User: One histidine on this target, a bacterial 6-carboxy-5,6,7,8-tetrahydropterin synthase, is ringed by side chains from a 92-residue minibinder.

The target sequence is MFSLMVEDTFSAAHQLYDYKGPCENLHGHTWKIQLFVEGDVLDKAGMLVDFRVLKAILKEERDILDHSYLNKIVEFSPTSENLSKYLFERISLKMPENVHLKKVTIWESASTWASYSQ

The starting binder is GEAVYERMQALFQAFFEENPPGSPAVRAALTLFLMMQGEDDEYADRELEELEKDDADPDELRQVIEIAEAMLDEGYDFAERFLEVARRKLAQ

The two are predicted to dock like this:
Amino acid sequence: MFSLMVEDTFSAAHQLYDYKGPCENLHGHTWKIQLFVEGDVLDKAGMLVDFRVLKAILKEERDILDHSYLNKIVEFSPTSENLSKYLFERISLKMPENVHLKKVTIWESASTWASYSQ
Amino acid sequence: GEAVYERMQALFQAFFEENPPGSPAVRAALTLFLMMQGEDDEYADRELEELEKDDADPDELRQVIEIAEAMLDEGYDFAERFLEVARRKLAQ
């Protein structure tokens, strides 16, 4: 089993209404998104998948969130947990043949992350 | 002491809630908010270029101008570039 990772970042604002804490008011972050993919079948060049393909898929989804007010874009509370699930569900449908999405990890800061896998 | 920041935060929140996401004006306002919060927004030049493109809603531009003017009055000097672009674009 081979495993690959690609990542990107986006910056956005959000507010968590049913929560007391730093994000109770309008607050911004730069999030890092990491895609972890797996597979067993390499192509003729010895690649599971071209990293550029994975980065393009990630960029499409990342661009939707970037420089936005997340509460107007998504219909759920925009926590790192929910964002990781949202991204997993959307990106999983775009995976090339013989490659599956293992998990999506969202870093809210350099030391904190949430992840979703199925 | 953070009454100024709280007033600015409220202005940004109202702007984001009243306007559709994704426009160059909304993205520029988001950049200003991130910079006010202390984020190093390396994409400021790109977002200003997008704002200069033809597609900006005049009402959104007026609101960005109002926000940027308030920011400058409170000493957020980085808002000057955004104000200049928004005014130029509105005058077109």

How do they meet?

Advisor: That is the target's His67, which faces the binder's second and third helices and the loop between them. Helix 2 also covers target Ala12, Ala13 and Leu26 to Gly28, while helix 1 reaches target Gln15, Leu26 and Tyr69. All structures and outcomes here are predictions, with no measurements behind them. Each round compares substitutions in the binder with the reference, the best design so far.

User: Q9L+L30V: good idea or bad idea for binding?

Advisor: Good idea: predicted affinity rises, and this becomes the reference. In helix 1, Gln9 hydrogen-bonds to the backbone of target Leu26, which Leu9 only grazes. In helix 2, the smaller Val30 keeps leucine's contacts with target Ala12, His67 and Ser68 but leaves Ala13. Valine may fit more comfortably, though neither substitution is isolated.

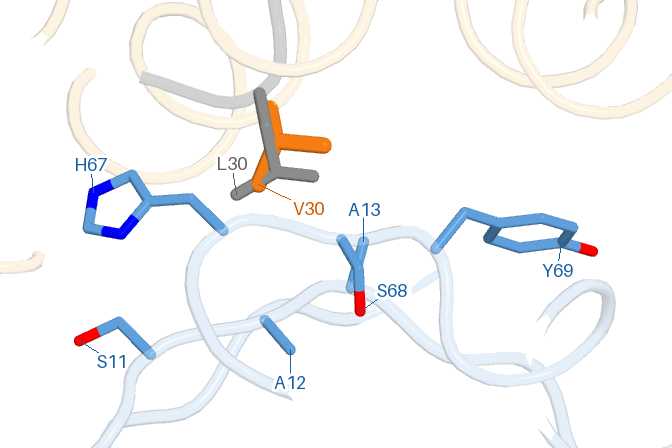
L30V is shown with the old side chain gray, the new one orange, and target residues including Ala12, His67 and Ser68 blue. Throughout, dashed lines are the polar contacts of just the one model drawn; a bond that most other predictions lack is treated as absent in the text.

User: Is E39R+D41N predicted to bind more strongly?

Advisor: No, it is predicted to bind more weakly, so the reference stays. In the binder's loop, Arg39 trades glutamate's hydrogen bond to target Thr30 for one to the Gly28 backbone and contact with His29. Asn41 keeps aspartate's bond to target His67. Removing both negative charges may suit this histidine-rich patch poorly.

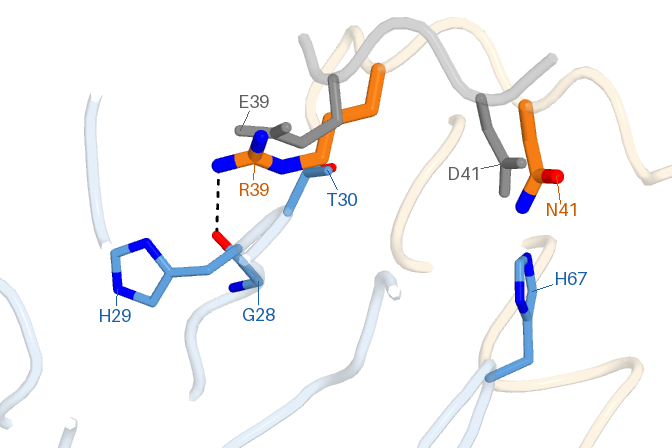
E39R+D41N is shown beside target Gly28, His29, Thr30 and His67.

User: Is R27W+F33T worth pursuing?

Advisor: No, its modelled binding is far worse. In helix 2, Trp27 leans on target His67 but lacks arginine's hydrogen bond to the Asp66 backbone. Binder Phe33 covers target Ala13, Leu26, His27 and Gly28, whereas threonine only brushes Gly28. Losing both a polar anchor and a broad aromatic surface probably explains the drop.

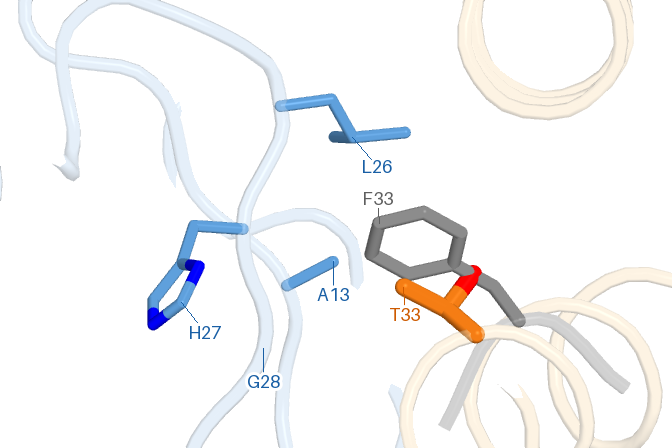
F33T is shown with target Ala13, Leu26, His27 and Gly28.

User: Suppose F16K+R27Q were present. Would this be a poorer binder?

Advisor: Yes, a far poorer one is predicted. Phe16 in helix 1 rests against target Leu26 and Tyr69, while lysine finds no stable partner, plausibly because that surface favors a nonpolar group. Binder Gln27 loses arginine's bond to target Asp66, and the whole binder shifts position.

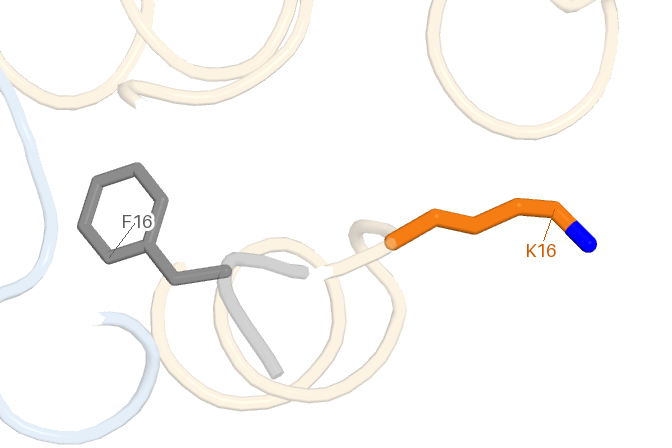
F16K is shown with the old binder laid onto the new pose, with no target residue near enough to draw.

User: How would R27N+Y43H change engagement with the target?

Advisor: It weakens predicted engagement. In helix 3, His43 keeps tyrosine's contact with target His67 and adds hydrogen bonds to it and Asp66. Binder Asn27, however, makes no lasting contact, and seems too short to reach the target backbone as arginine does.

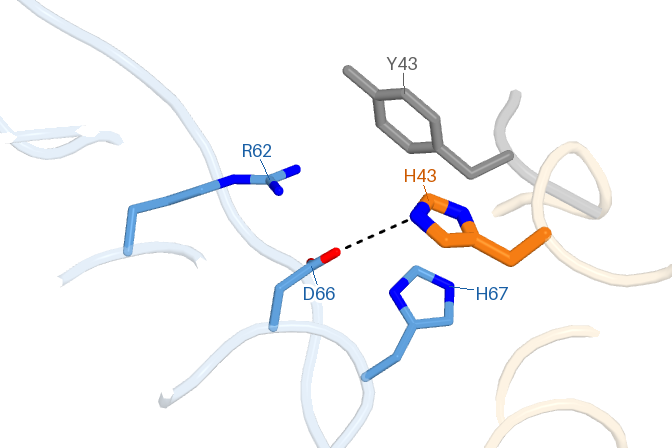
Y43H is shown near target Arg62, Asp66 and His67.

User: L34K+E39Y: good idea or bad?

Advisor: Bad idea; computed binding drops sharply. Leu34 in helix 2 lies against target Ser11 and Gly28, while lysine hydrogen-bonds to Ser11 and Thr30 and touches His29. Binder Tyr39 gives up glutamate's bond to target Thr30 for glancing contacts. Lysine's new bonds may not repay the cost of drawing its charge out of water.

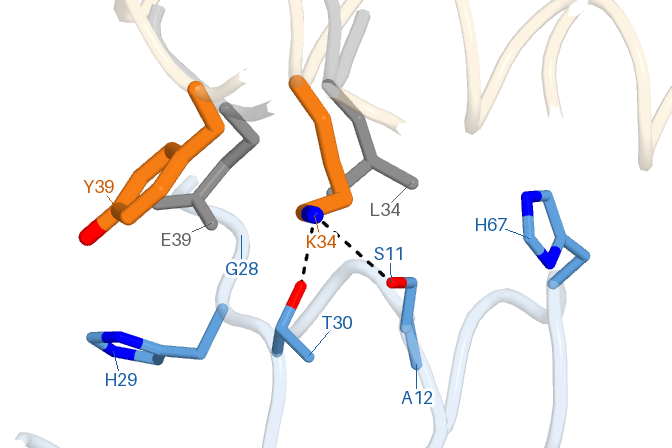
L34K+E39Y is shown with target Ser11, Gly28, His29 and Thr30.

User: Is N19Q+R27N expected to bind more strongly?

Advisor: No, weaker binding is expected. The binder's loop residue Asn19 bonds through its backbone to target Lys72, which Gln19 scarcely reaches. Binder Asn27 again loses the bond to target Asp66. That recurrence suggests Arg27 matters, although it has not been changed alone.

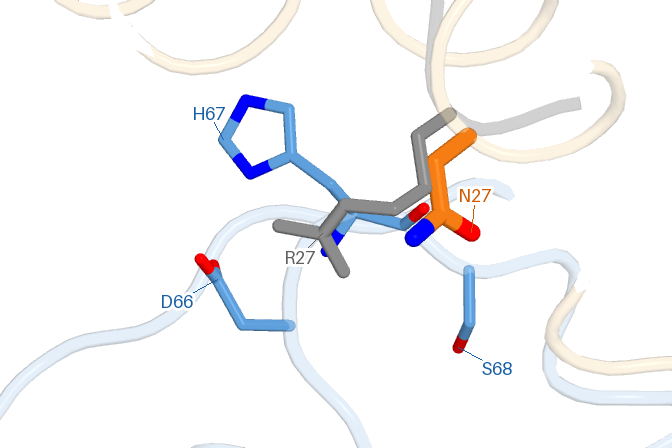
R27N is shown beside target Asp66, His67 and Ser68.

User: Is L34V+E42P worth pursuing?

Advisor: Yes, it is predicted to bind better, and both substitutions carry forward. Binder Val34 stays nonpolar, keeping leucine's contact with target Gly28 and exchanging Ser11 for His29. In the loop, Pro42 settles against target Thr30, where Glu42 has no regular partner. Binder Thr31 also gains a hydrogen bond to target His67, though Glu39 loses its bond to target Thr30. A closer fit, a stiffer loop or both could be responsible.

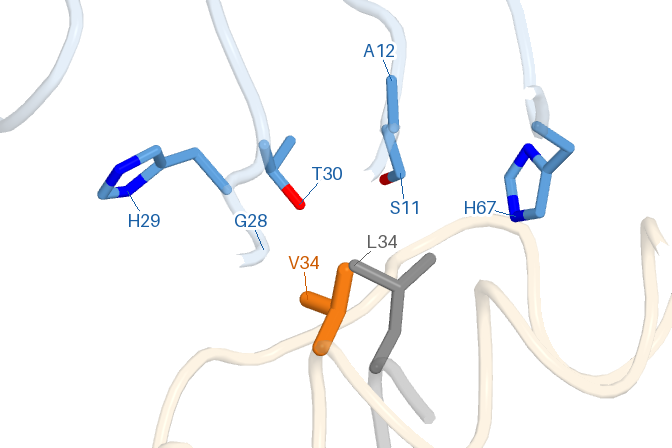
L34V is shown with target Ser11, Gly28 and His29.

User: Suppose P42Y+Y43L were present. Would binding be poorer?

Advisor: Yes, poorer in the prediction. Binder Tyr42 touches target Thr30, as proline does. In this reference, binder Tyr43 hydrogen-bonds to target Thr9 and touches His67; leucine keeps only the latter contact. Binder Asp41 also loses a bond to target Ser11, so removing proline may unsettle the loop, but the causes cannot be separated.

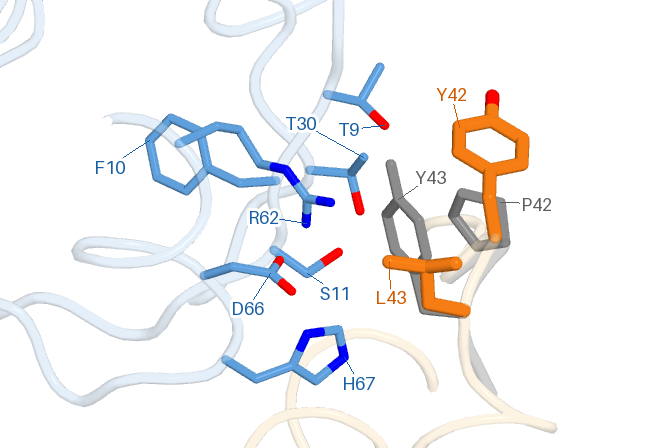
P42Y+Y43L is shown with target Thr9, Ser11, Thr30 and His67.

User: How would Y43K+R46Y change engagement?

Advisor: It leaves modelled engagement about unchanged, and the reference stays. In helix 3, Tyr46 loses arginine's salt bridge to target Asp66 and bond to His67. Binder Lys43 leaves target Thr9 but forms its own bridge to Asp66, so one positive charge may be standing in for another.

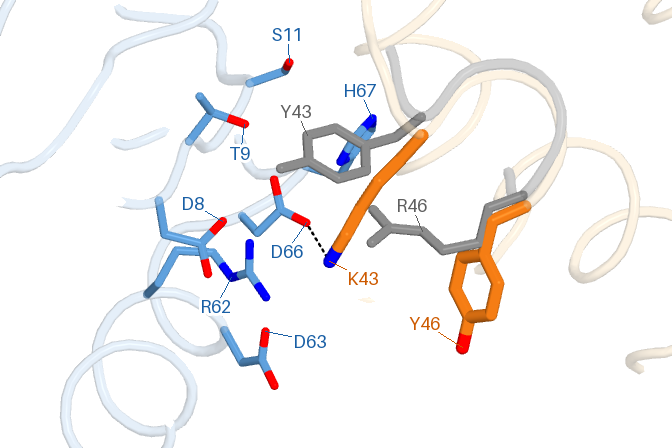
Y43K+R46Y is shown near target Thr9, Arg62, Asp66 and His67.

User: Y43W+E47V: good idea or bad?

Advisor: Neither, really. Predicted binding holds steady. Binder Trp43 keeps a hydrogen bond to target Thr9 and lies against Arg62 and His67. Binder Val47 still touches target His67 and removes a negative charge near Asp66. Any relief may be offset by binder Arg46 losing its salt bridge.

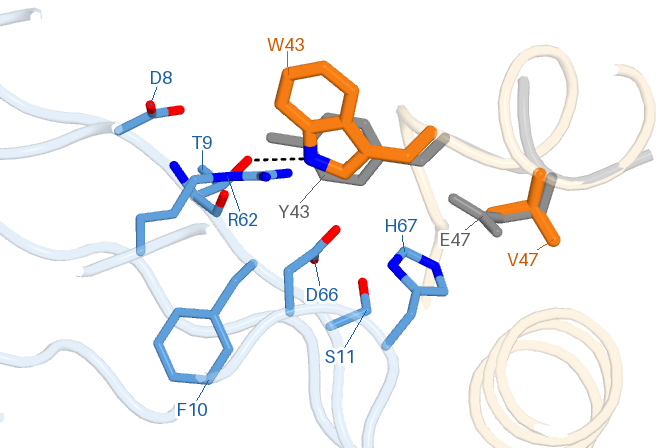
Y43W+E47V is shown with target Thr9, Arg62, Asp66 and His67.

User: Is L9V+Y43G predicted to bind more strongly?

Advisor: Yes, stronger binding is predicted, making this the reference. Binder Val9 sits against target Leu26, which leucine only skims, and binder Phe16 gains a backbone hydrogen bond to target Lys72. Binder Gly43 gives up tyrosine's bonds to target Thr9 and most contact with His67. Those interactions appear dispensable, though the contacts do not show whether glycine itself helps.

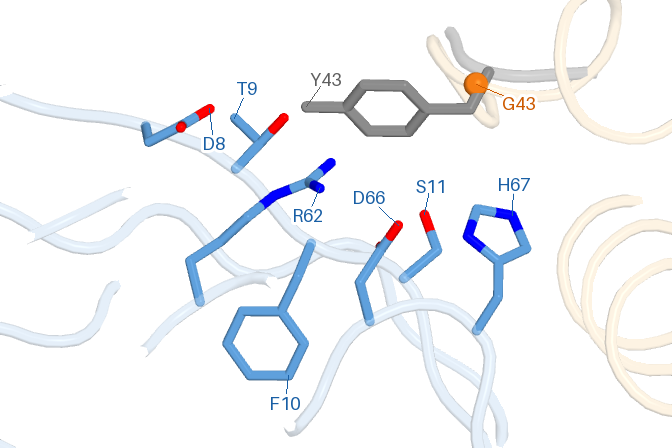
Y43G is shown near target Thr9, Asp66 and His67.

User: Is R27S+D41T worth pursuing?

Advisor: No, its computed binding is far worse. Binder Arg27 now holds target Asp66 by both a salt bridge and a bond to its backbone; serine instead bonds only to the His67 backbone. Binder Thr41 loses aspartate's bonds to target Ser11 and His67. Small hydroxyl groups seem unable to replace this pair of charged anchors.

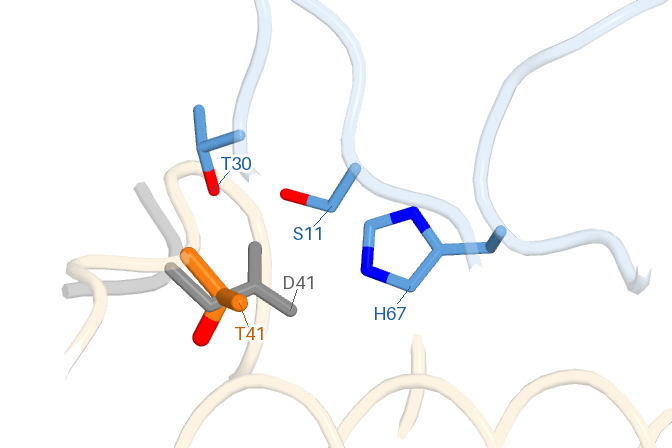
D41T is shown with target Ser11, Thr30 and His67.

User: Suppose E17D+D41E were present. Would this be a poorer binder?

Advisor: Yes, it is modelled as poorer, despite keeping both charges. In helix 1, Asp17 loses glutamate's contact and hydrogen bond with target Tyr69. Binder Glu41 still bonds to target Ser11 and His67, but binder Glu39 loses a bond to target His29. The longer side chain may strain the loop, though the contacts leave the cause open.

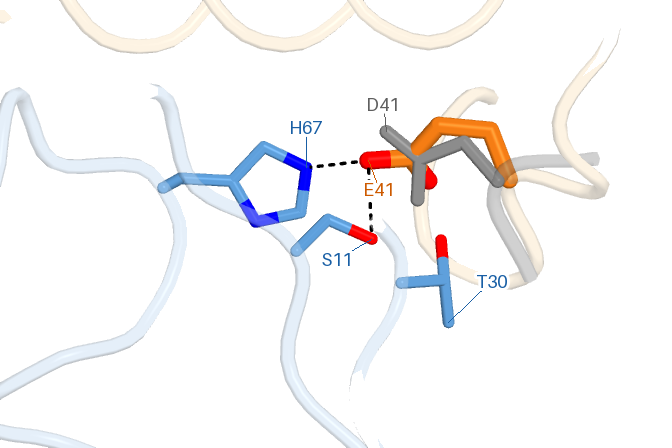
D41E is shown beside target Ser11, Thr30 and His67.

User: How would F33L+V34D change engagement?

Advisor: It greatly weakens predicted engagement. Binder Leu33 keeps phenylalanine's contacts with target Leu26 and Gly28 but misses Ala13 and His27. Binder Asp34 exchanges valine's contact with target His29 for a hydrogen bond to Thr30. As in earlier rounds, this stretch of helix 2 seems to prefer a broad ring followed by an uncharged residue.

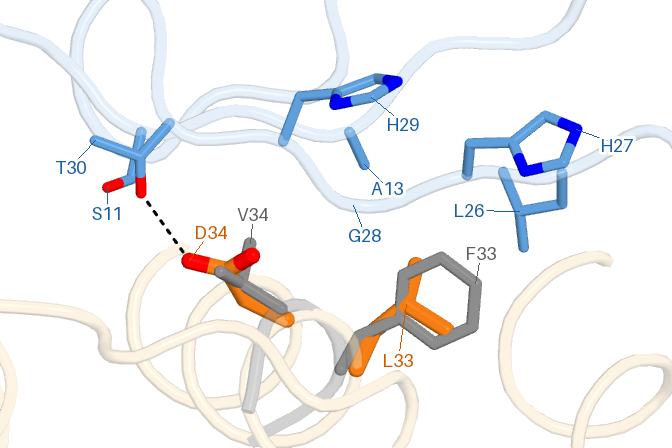
F33L+V34D is shown with target Ala13 and Leu26 through Thr30.

User: V9I+N19D: good idea or bad?

Advisor: Neither; computed binding stays about level. Binder Ile9 only brushes target Cys23 and Leu26, replacing valine's firmer contact with Leu26. Binder Asp19 keeps the bond to target Lys72, plausibly because it uses the backbone and aspartate resembles asparagine in shape.

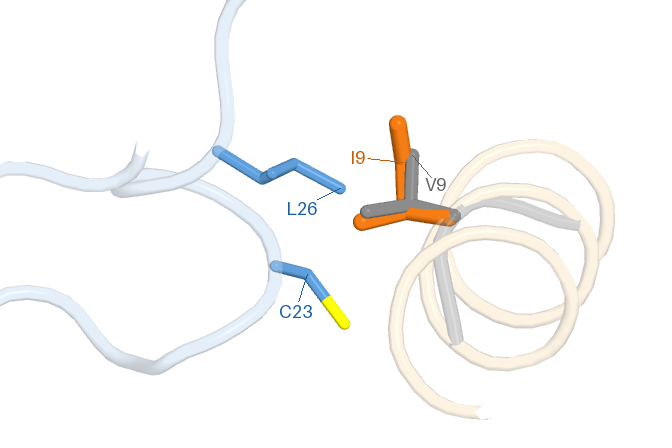
V9I is shown beside target Cys23 and Leu26.

User: Is Q13M+T31S expected to bind more strongly?

Advisor: No, its predicted binding is comparable. In helix 1, Met13 replaces glutamine's hydrogen bond to target Gln15 with close contacts to Gln15, Pro22 and Leu26. In helix 2, Ser31 loses threonine's bond to target His67. Added nonpolar contact may balance the lost bonds.

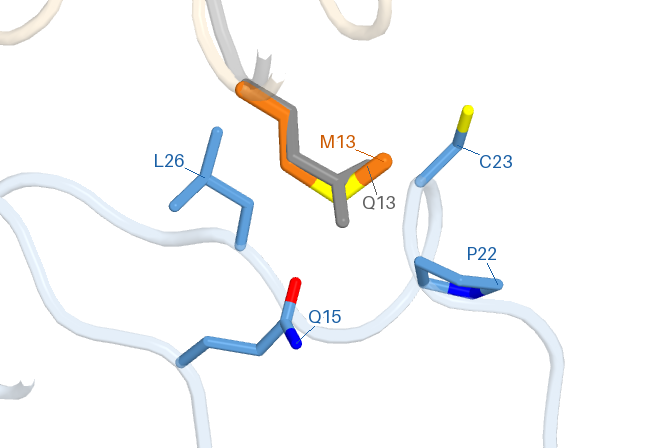
Q13M is shown with target Gln15, Pro22, Cys23 and Leu26.

User: Is E17G+E18D worth pursuing?

Advisor: Not for binding, which is predicted to be about unchanged. Binder Gly17 loses target Tyr69 but keeps its backbone bond to Lys72. Binder Asp18, like glutamate, hardly meets that lysine. The Glu17 side chain thus seems optional, which points toward D41E as the likelier problem in E17D+D41E.

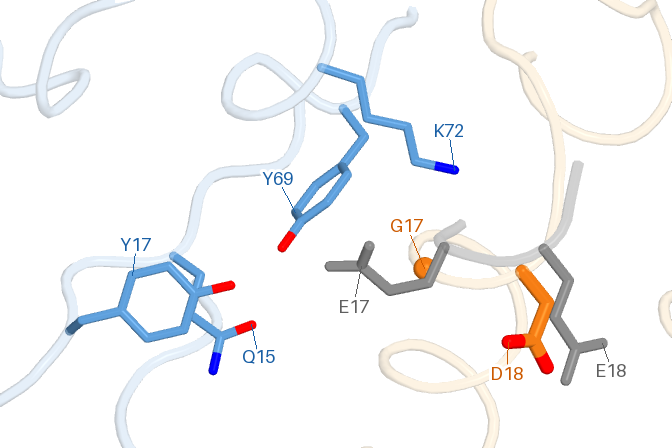
E17G+E18D is shown near target Gln15, Tyr17, Tyr69 and Lys72.

User: Which design comes out best, and what does this target want?

Advisor: The best carries Q9V+L30V+L34V+E42P+Y43G. It is predicted to bind far better than the start, with a confidently modelled interface.

Its sequence is GEAVYERMVALFQAFFEENPPGSPAVRAAVTLFVMMQGEDDPGADRELEELEKDDADPDELRQVIEIAEAMLDEGYDFAERFLEVARRKLAQ

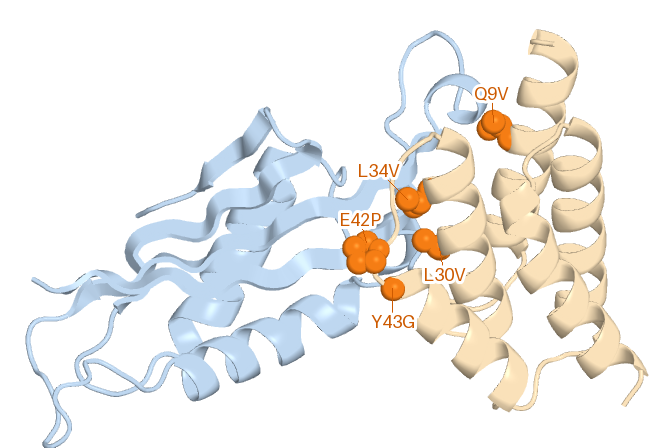
The whole final complex is shown with the target pale blue, the binder pale orange, and side chains that differ from the start as orange spheres.

Because the substitutions come in pairs, preferences at single positions are inferences. The predictions favor aromatic rings at binder positions 16 and 33, covering target Ala13 and Leu26, and compact nonpolar valines at binder positions 9, 30 and 34. Around target His67, they favor the binder's long, positive Arg27 reaching target Asp66, and an acidic loop in which Asp41 bonds to target Ser11 and His67 while Pro42 rests on target Thr30.

Binder positions 13, 17 and 43 look more forgiving. The predictions disfavor replacing Arg27 or Asp41, removing either aromatic ring, or putting a charge at position 34, even when that charge brings a new hydrogen bond.